Q: The target is the putative sugar phosphate isomerase YwlF from Bacillus subtilis: MKVAIASDHGGVHIRNEIKELMDELQIEYIDMGCDCGSGSVDYPDYAFPVAEKVVSGEVDRGILICGTGIGMSISANKVKGIRCALAHDTFSAKATREHNDTNILAMGERVIGPGLAREIAKIWLTTEFTGGRHQTRIGKISDYEEKNL

The starting minibinder is: VHFENEEEGLRRLAELAIEAGHSEETIARLRRIIARFPPAARLARIEYVAEILEAQVRRRRRRQ

Structure prediction before any mutation:
Amino acid sequence: MKVAIASDHGGVHIRNEIKELMDELQIEYIDMGCDCGSGSVDYPDYAFPVAEKVVSGEVDRGILICGTGIGMSISANKVKGIRCALAHDTFSAKATREHNDTNILAMGERVIGPGLAREIAKIWLTTEFTGGRHQTRIGKISDYEEKNL
Amino acid sequence: VHFENEEEGLRRLAELAIEAGHSEETIARLRRIIARFPPAARLARIEYVAEILEAQVRRRRRRQ
């Protein structure tokens, strides 16, 4: 499995924590920044390139962190073929993989600390999609994207 | 970008992926992603991904 990970300036500590987790799990990843010294950046500039890598097949999944995760989630979900979950608890992290086949995880560094973020990411990275009737439901989302966008 | 059928589209996607500098593993992953779509939606999906890959190729050429 290969993962693309990015944050804006508000998500750097969680981004670093999750990179350590992926090293421990022996998951290959691409760190797409930000390379934020003292400056601020615009989160869509990080969300869209990560989403593009997922859609093109360069990586299997993406992880995006900002202050609340909401902006990352909104931006990523504008890209056809992306199902981005905003998840701040372990139950949602598991359910969104099993039921929604999410391919991008978004989190907020102002919402949760690095310990919980690490547990959410671990569950999300190691949980498989169940398929079955959930595949049918996701297919309706895909149909809407293709017909209306 | 428009293709006549899925076979033509998938062949073009593989060519673009190679030109954009992607590995065989990426091409295989992309085929699996496409195969998970309902058959009626696959061609439109292939056309969309081709546009993304074409943009990647253009960016790579500008850096050269």

A: Every structure and binding outcome here is predicted rather than measured.

Q: The first mutant has T26→N, R36→S, I52→Y and Q56→R. On the target, the old threonine touches G57 and E58, the arginine pairs with D101, the isoleucine meets E52 and V55, and the glutamine grazes E52 and S56. Is it worth synthesizing, judging by predicted affinity?

A: No, it is predicted to bind worse, so the starting design stays. No reliable pose emerges to show which swap is responsible.

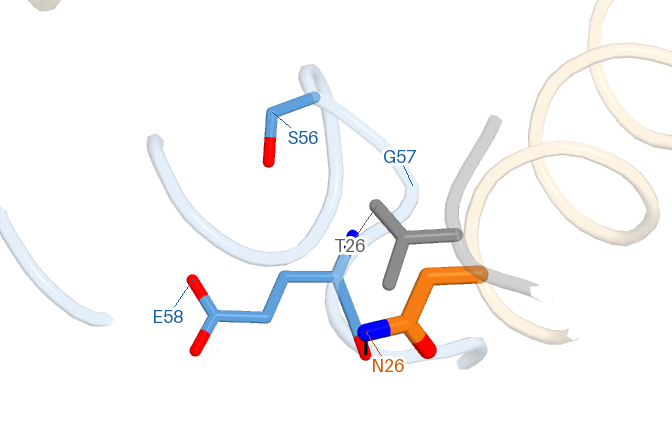
Binder T26→N beside target S56, G57 and E58, with the old side chain gray, the new orange and target residues blue. Only one of the repeated predictions is pictured each time, with dashes for its possible hydrogen bonds; the discussion ignores those that don't recur across predictions.

Q: Is predicted binding preserved, improved or reduced if that same threonine and glutamine change through T26→A and Q56→H?

A: Greatly improved, by prediction, making this the best design so far. A26 still touches target E58, H56 hydrogen-bonds to target E52, and binder Y48 gains a bond to the target's K80 backbone. Histidine plausibly suits the acidic partner, though neither swap is tested alone.

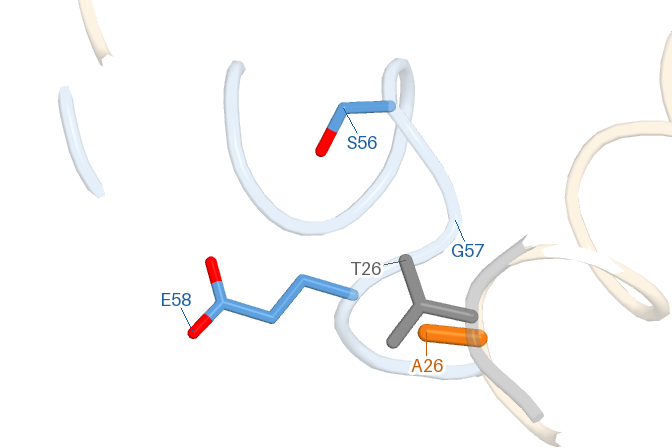
Binder T26→A beside target S56, G57 and E58.

Q: Next come I33→Q, A41→V, A44→S and A55→G. I33 skims target V54, V55 and G57, A44 skims target E146, and the others lack steady contacts. Would this mutant improve our hit?

A: Yes, a large predicted improvement, and all four carry forward. Q33 hydrogen-bonds to the target's V54 backbone, V41 rests against target E146 and K147, and S44 bonds to that E146. Added polar bonds and packing may both contribute.

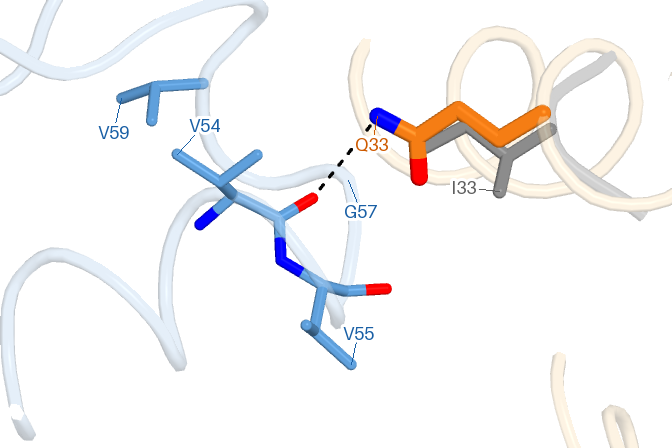
Binder I33→Q near target V54, V55, G57 and V59.

Q: What would you expect from A26→T, Q33→K, V41→L and E54→K? Q33 and V41 make those new contacts, A26 now only brushes target S56 through E58, and binder E54 has no steady partner.

A: Much weaker binding is predicted, so none is kept. K33 moves to target G57, V59 and D60, and L41 to target S142 and D143. Binder R36 ends up near the like-charged target R97. The longer side chains may shift the fit unfavorably.

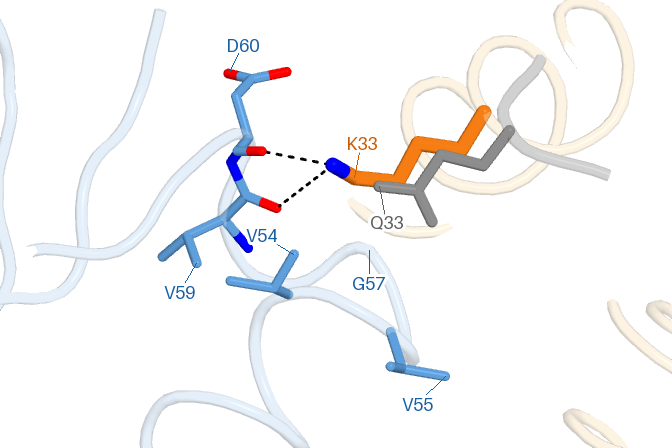
Binder Q33→K near target V54, G57, V59 and D60.

Q: Consider H22→N, A26→S, R36→N and P38→R. H22 touches target E58, which A26 grazes; R36 engages target D101 and Q135; P38 lies against target G139, S142 and D143. Is this worth making?

A: Probably not; predicted binding looks unchanged, and the design stays. N22, S26 and N36 make only glancing contact, while R38 pairs with target D143 and bonds to the target's T136 backbone. One salt bridge may compensate for losing another.

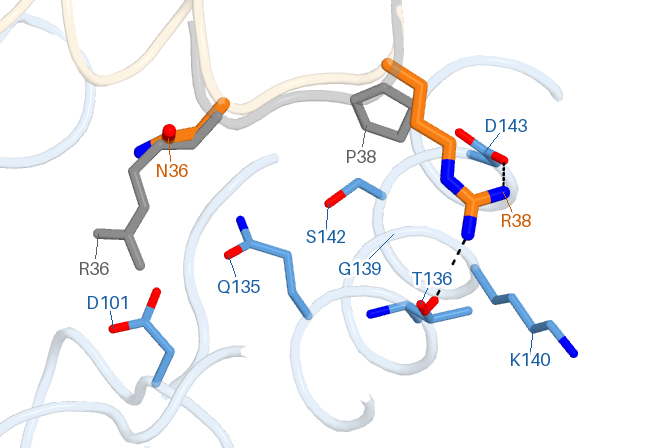
Binder P38→R and R36→N near target D101, Q135, T136 and D143.

Q: How is binding expected to fare after Q33→A, F37→R, V41→A and V49→I? In order, the old residues meet the target at V54, at S142, at E146 and K147, and faintly at V55 and S56.

A: It is sharply reduced in the prediction, so these are dropped. The pose is uncertain, but removing the glutamine's amide and trimming loop packing could both hurt.

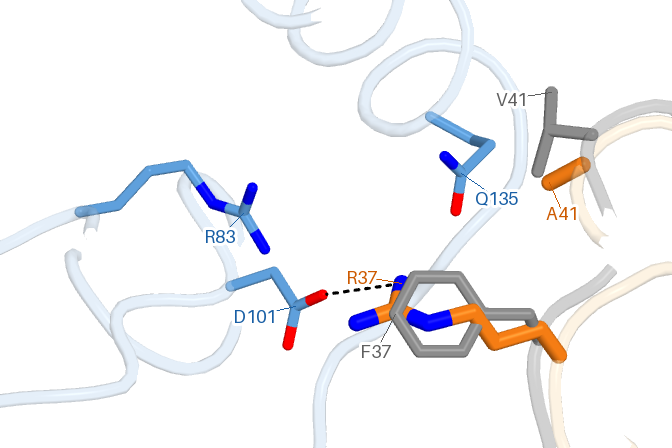
Binder F37→R and V41→A with target R83, D101 and Q135, the old binder overlaid on the new pose.

Q: Would adopting E6→L, A17→S, I52→V and R62→A improve the hit? Only I52, in helix 3, has a steady contact, with target E52.

A: Yes, a slight predicted improvement, and this becomes the best design so far. V52 touches both target E52 and V55, although binder Y48 loses its backbone bond to target K80. Valine may fit more comfortably, but the other swaps could contribute.

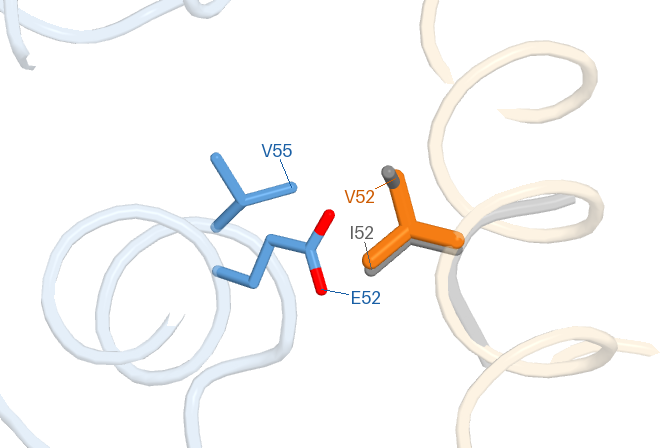
Binder I52→V beside target E52 and V55.

Q: What should A26→T and R45→N do? A26 skims target S56 through E58, while R45 bonds to the target's K80 backbone and holds target E146 through packing, hydrogen bonding and a salt bridge.

A: They are expected to weaken binding greatly, so neither stays. T26 touches target E58, but N45 merely grazes target K80. Short, neutral asparagine seems unable to span both sites as arginine does.

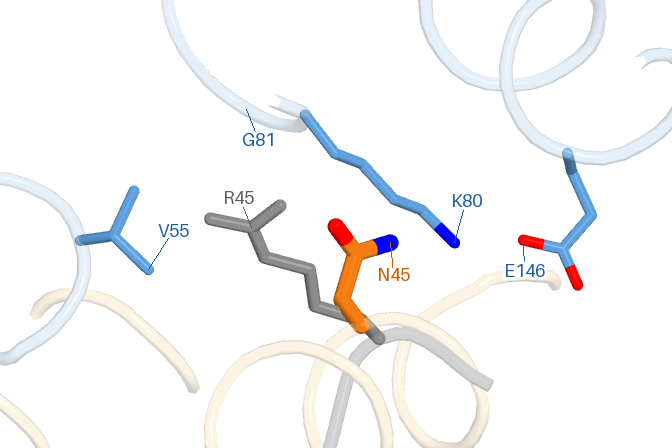
Binder R45→N near target V55, K80, G81 and E146.

Q: Is L30→Y with S44→K worth synthesizing? L30 sits against target S56, and S44 now only brushes target E146.

A: No, it is predicted to bind far worse. Both new residues keep those contacts, but binder R45 loses its bond to target K80 and its packing against target E146. The extra bulk may displace that arginine.

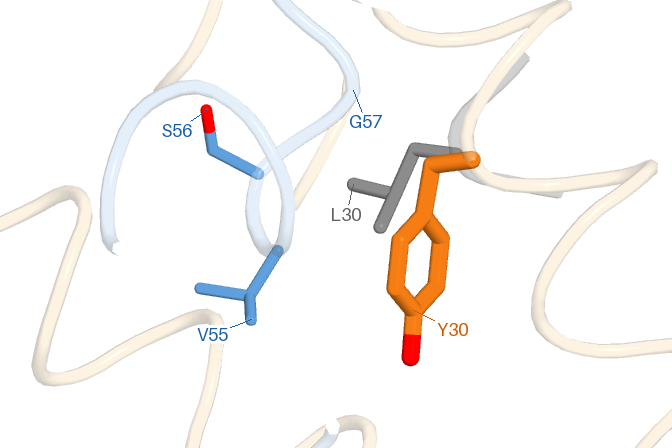
Binder L30→Y beside target V55, S56 and G57.

Q: Is computed binding preserved, improved or reduced by P38→S and H56→R? P38 rests on target G139 and S142, and H56 bonds to target E52.

A: Preserved, as modelled, so the design stays. S38 hydrogen-bonds to target D143, and R56 pairs with target E52 and E58 but approaches target K53. That repulsion, and binder H22 losing its bond to target E58, may cancel the gains.

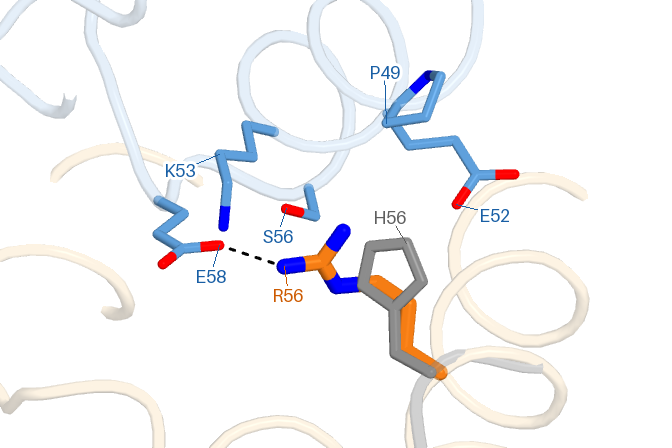
Binder H56→R near target E52, K53 and E58.

Q: Would H22→M, V41→S, Y48→R and H56→I give a better hit? The histidines bond to target E58 and E52, V41 meets target E146 and K147, and Y48 lies against target V55 and K80.

A: No, a major predicted setback, with no dependable pose. Methionine and isoleucine cannot donate the histidines' side-chain hydrogen bonds, and lost packing may add to the cost.

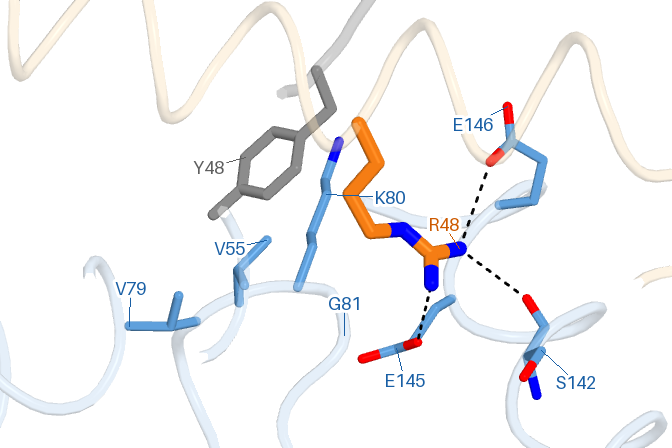
Binder Y48→R near target V55, K80, E145 and E146.

Q: What do you expect of H22→R, Q33→A, R45→Y and H56→R? The old residues bond, respectively, to target E58, V54, both K80 and E146, and E52.

A: Binding is expected to weaken greatly, and the binder cannot be placed reliably. Since arginine at 56 is tolerated in another mutant, the other three swaps are likelier causes.

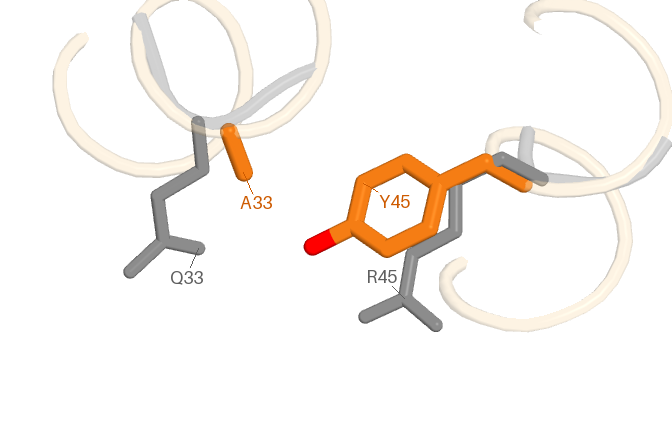
Binder R45→Y and Q33→A, the old binder overlaid on the new pose, with no target residue near enough to draw.

Q: Does L30→Q, F37→K, P38→E and H56→R merit synthesis? L30 touches target S56, F37 and P38 cover target S142 and G139, and H56 holds target E52.

A: No, it is predicted to bind far worse. Without a trustworthy pose the cause is unclear, though three nonpolar packing residues become polar or charged.

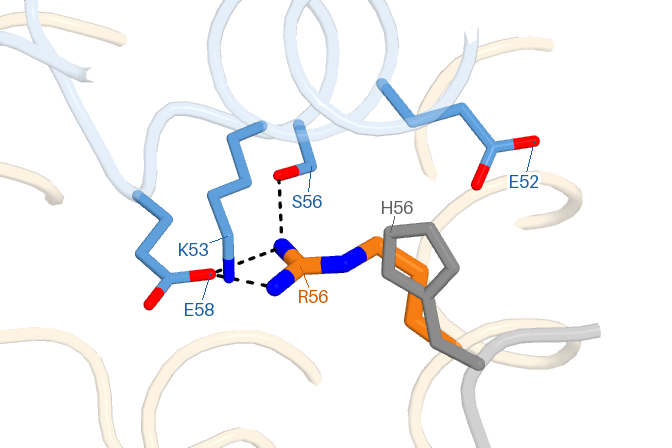
Binder H56→R beside target E52, K53, S56 and E58.

Q: Where does modelled binding stand after A26→T and S44→A? A26 lightly touches target S56 through E58, and S44 target E146.

A: Preserved in the prediction, and neither is adopted. T26 settles against target G57 and E58, while A44 still grazes target E146. This tolerance suggests that R45→N drives the loss when paired with A26→T.

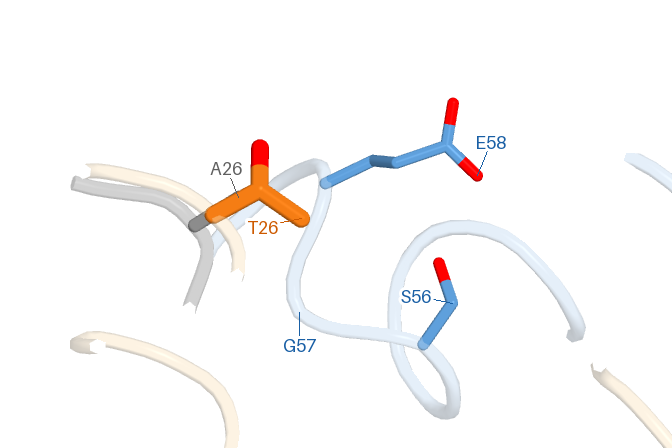
Binder A26→T beside target S56, G57 and E58.

Q: Would switching to H22→V, S44→A, R45→F and H56→E help? The histidines engage target E58 and E52, S44 skims target E146, and R45 links target K80 and E146.

A: No, a large computed setback, with the pose unresolved. Plausibly, valine and phenylalanine deprive target glutamates of polar partners, while E56 repels target E52.

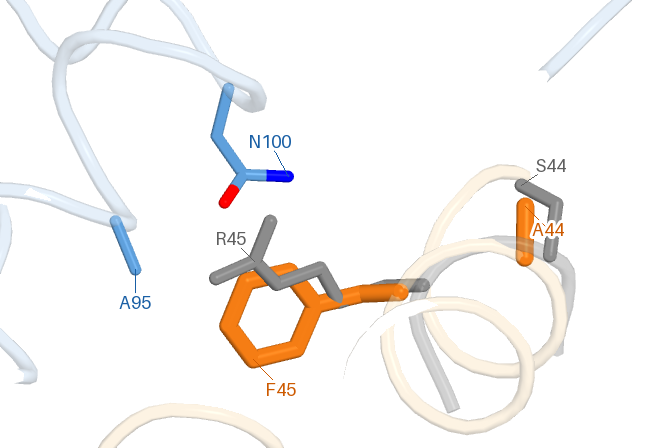
Binder R45→F and S44→A with target A95 and N100, the old binder overlaid on the new pose.

Q: What effect should A26→T, S44→A, R45→Y and G55→E have? A26 and S44 make their light contacts, R45 holds target K80 and E146, and G55 has no steady partner.

A: Much weaker binding is expected, and no pose is convincing. The first two swaps are neutral together, which points to losing the arginine, adding the glutamate, or both.

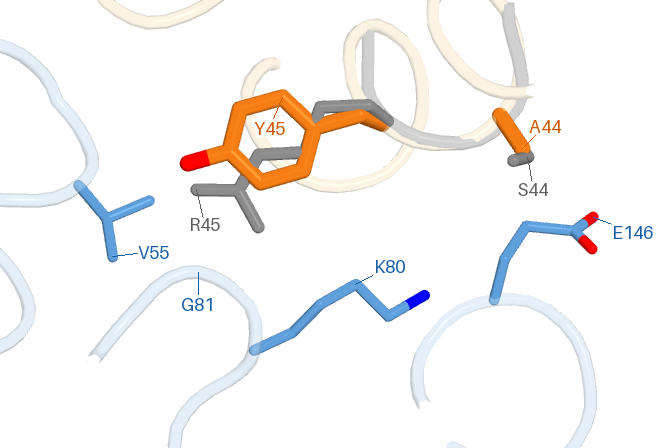
Binder R45→Y and S44→A near target V55, K80, G81 and E146.

Q: Is R45→M, Y48→D, V49→W and H56→Q worth making? R45 engages target K80 and E146, Y48 and V49 press against target V55, and H56 bonds to target E52.

A: No, predicted binding is far worse, with no reliable placement. Lost charge pairing and disrupted packing along helix 3 are possible reasons, but cannot be separated.

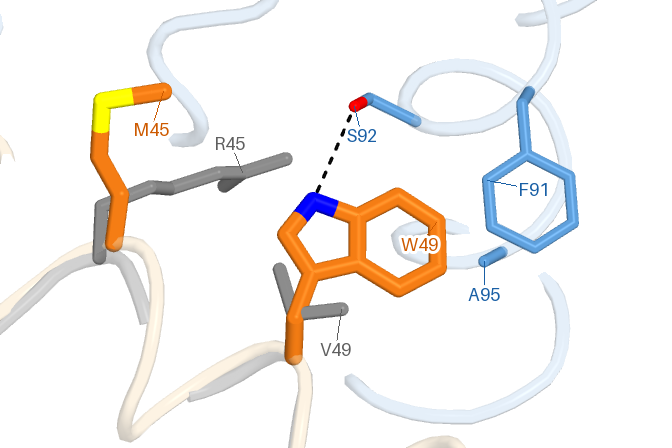
Binder V49→W and R45→M with target F91, S92 and A95, the old binder overlaid on the new pose.

Q: Which design is best overall?

A: The one carrying E6→L, A17→S, T26→A, I33→Q, A41→V, A44→S, I52→V, A55→G, Q56→H and R62→A. It has a confidently modelled interface and is predicted to bind far better than the start: VHFENLEEGLRRLAELSIEAGHSEEAIARLRRQIARFPPAVRLSRIEYVAEVLEGHVRRRRARQ

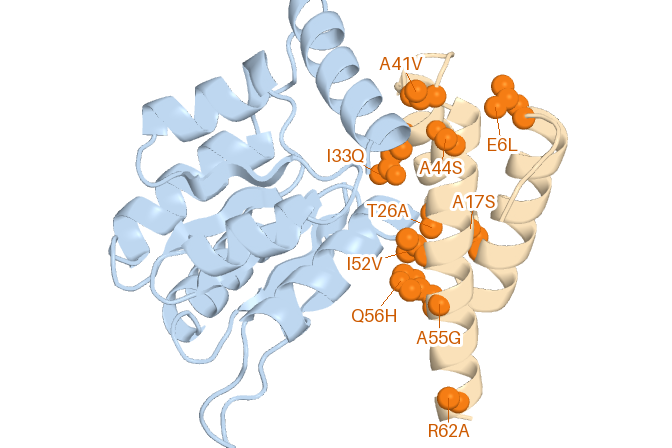
The final complex, with the target pale blue, the binder pale orange and side chains changed from the start as orange spheres.

Q: What does this target want from a binder?

A: The predictions favor positive or hydrogen-bonding side chains facing its acidic residues: binder H22 to target E58, R29 to target D60, R45 to target E146, and H56 and R59 to target E52. Arginine at 45 has the strongest support, since every mutant replacing it fares far worse, though always alongside other swaps. Glutamine at 33, which reaches the target's V54 backbone, also looks favored.

They also favor nonpolar packing: binder L30 and L53 on target S56, binder Y48, V49 and V52 around target V55, and binder F37 and V41 along the target helix bearing S142 and E146.

Binder positions 26 and 44 accept several small residues, and 36 and 38 allow some polar exchanges. The predictions argue against adding bulk at 30 and 44 together, and, more tentatively, against charges at 37 or 48 and nonpolar or acidic replacements for the two interface histidines.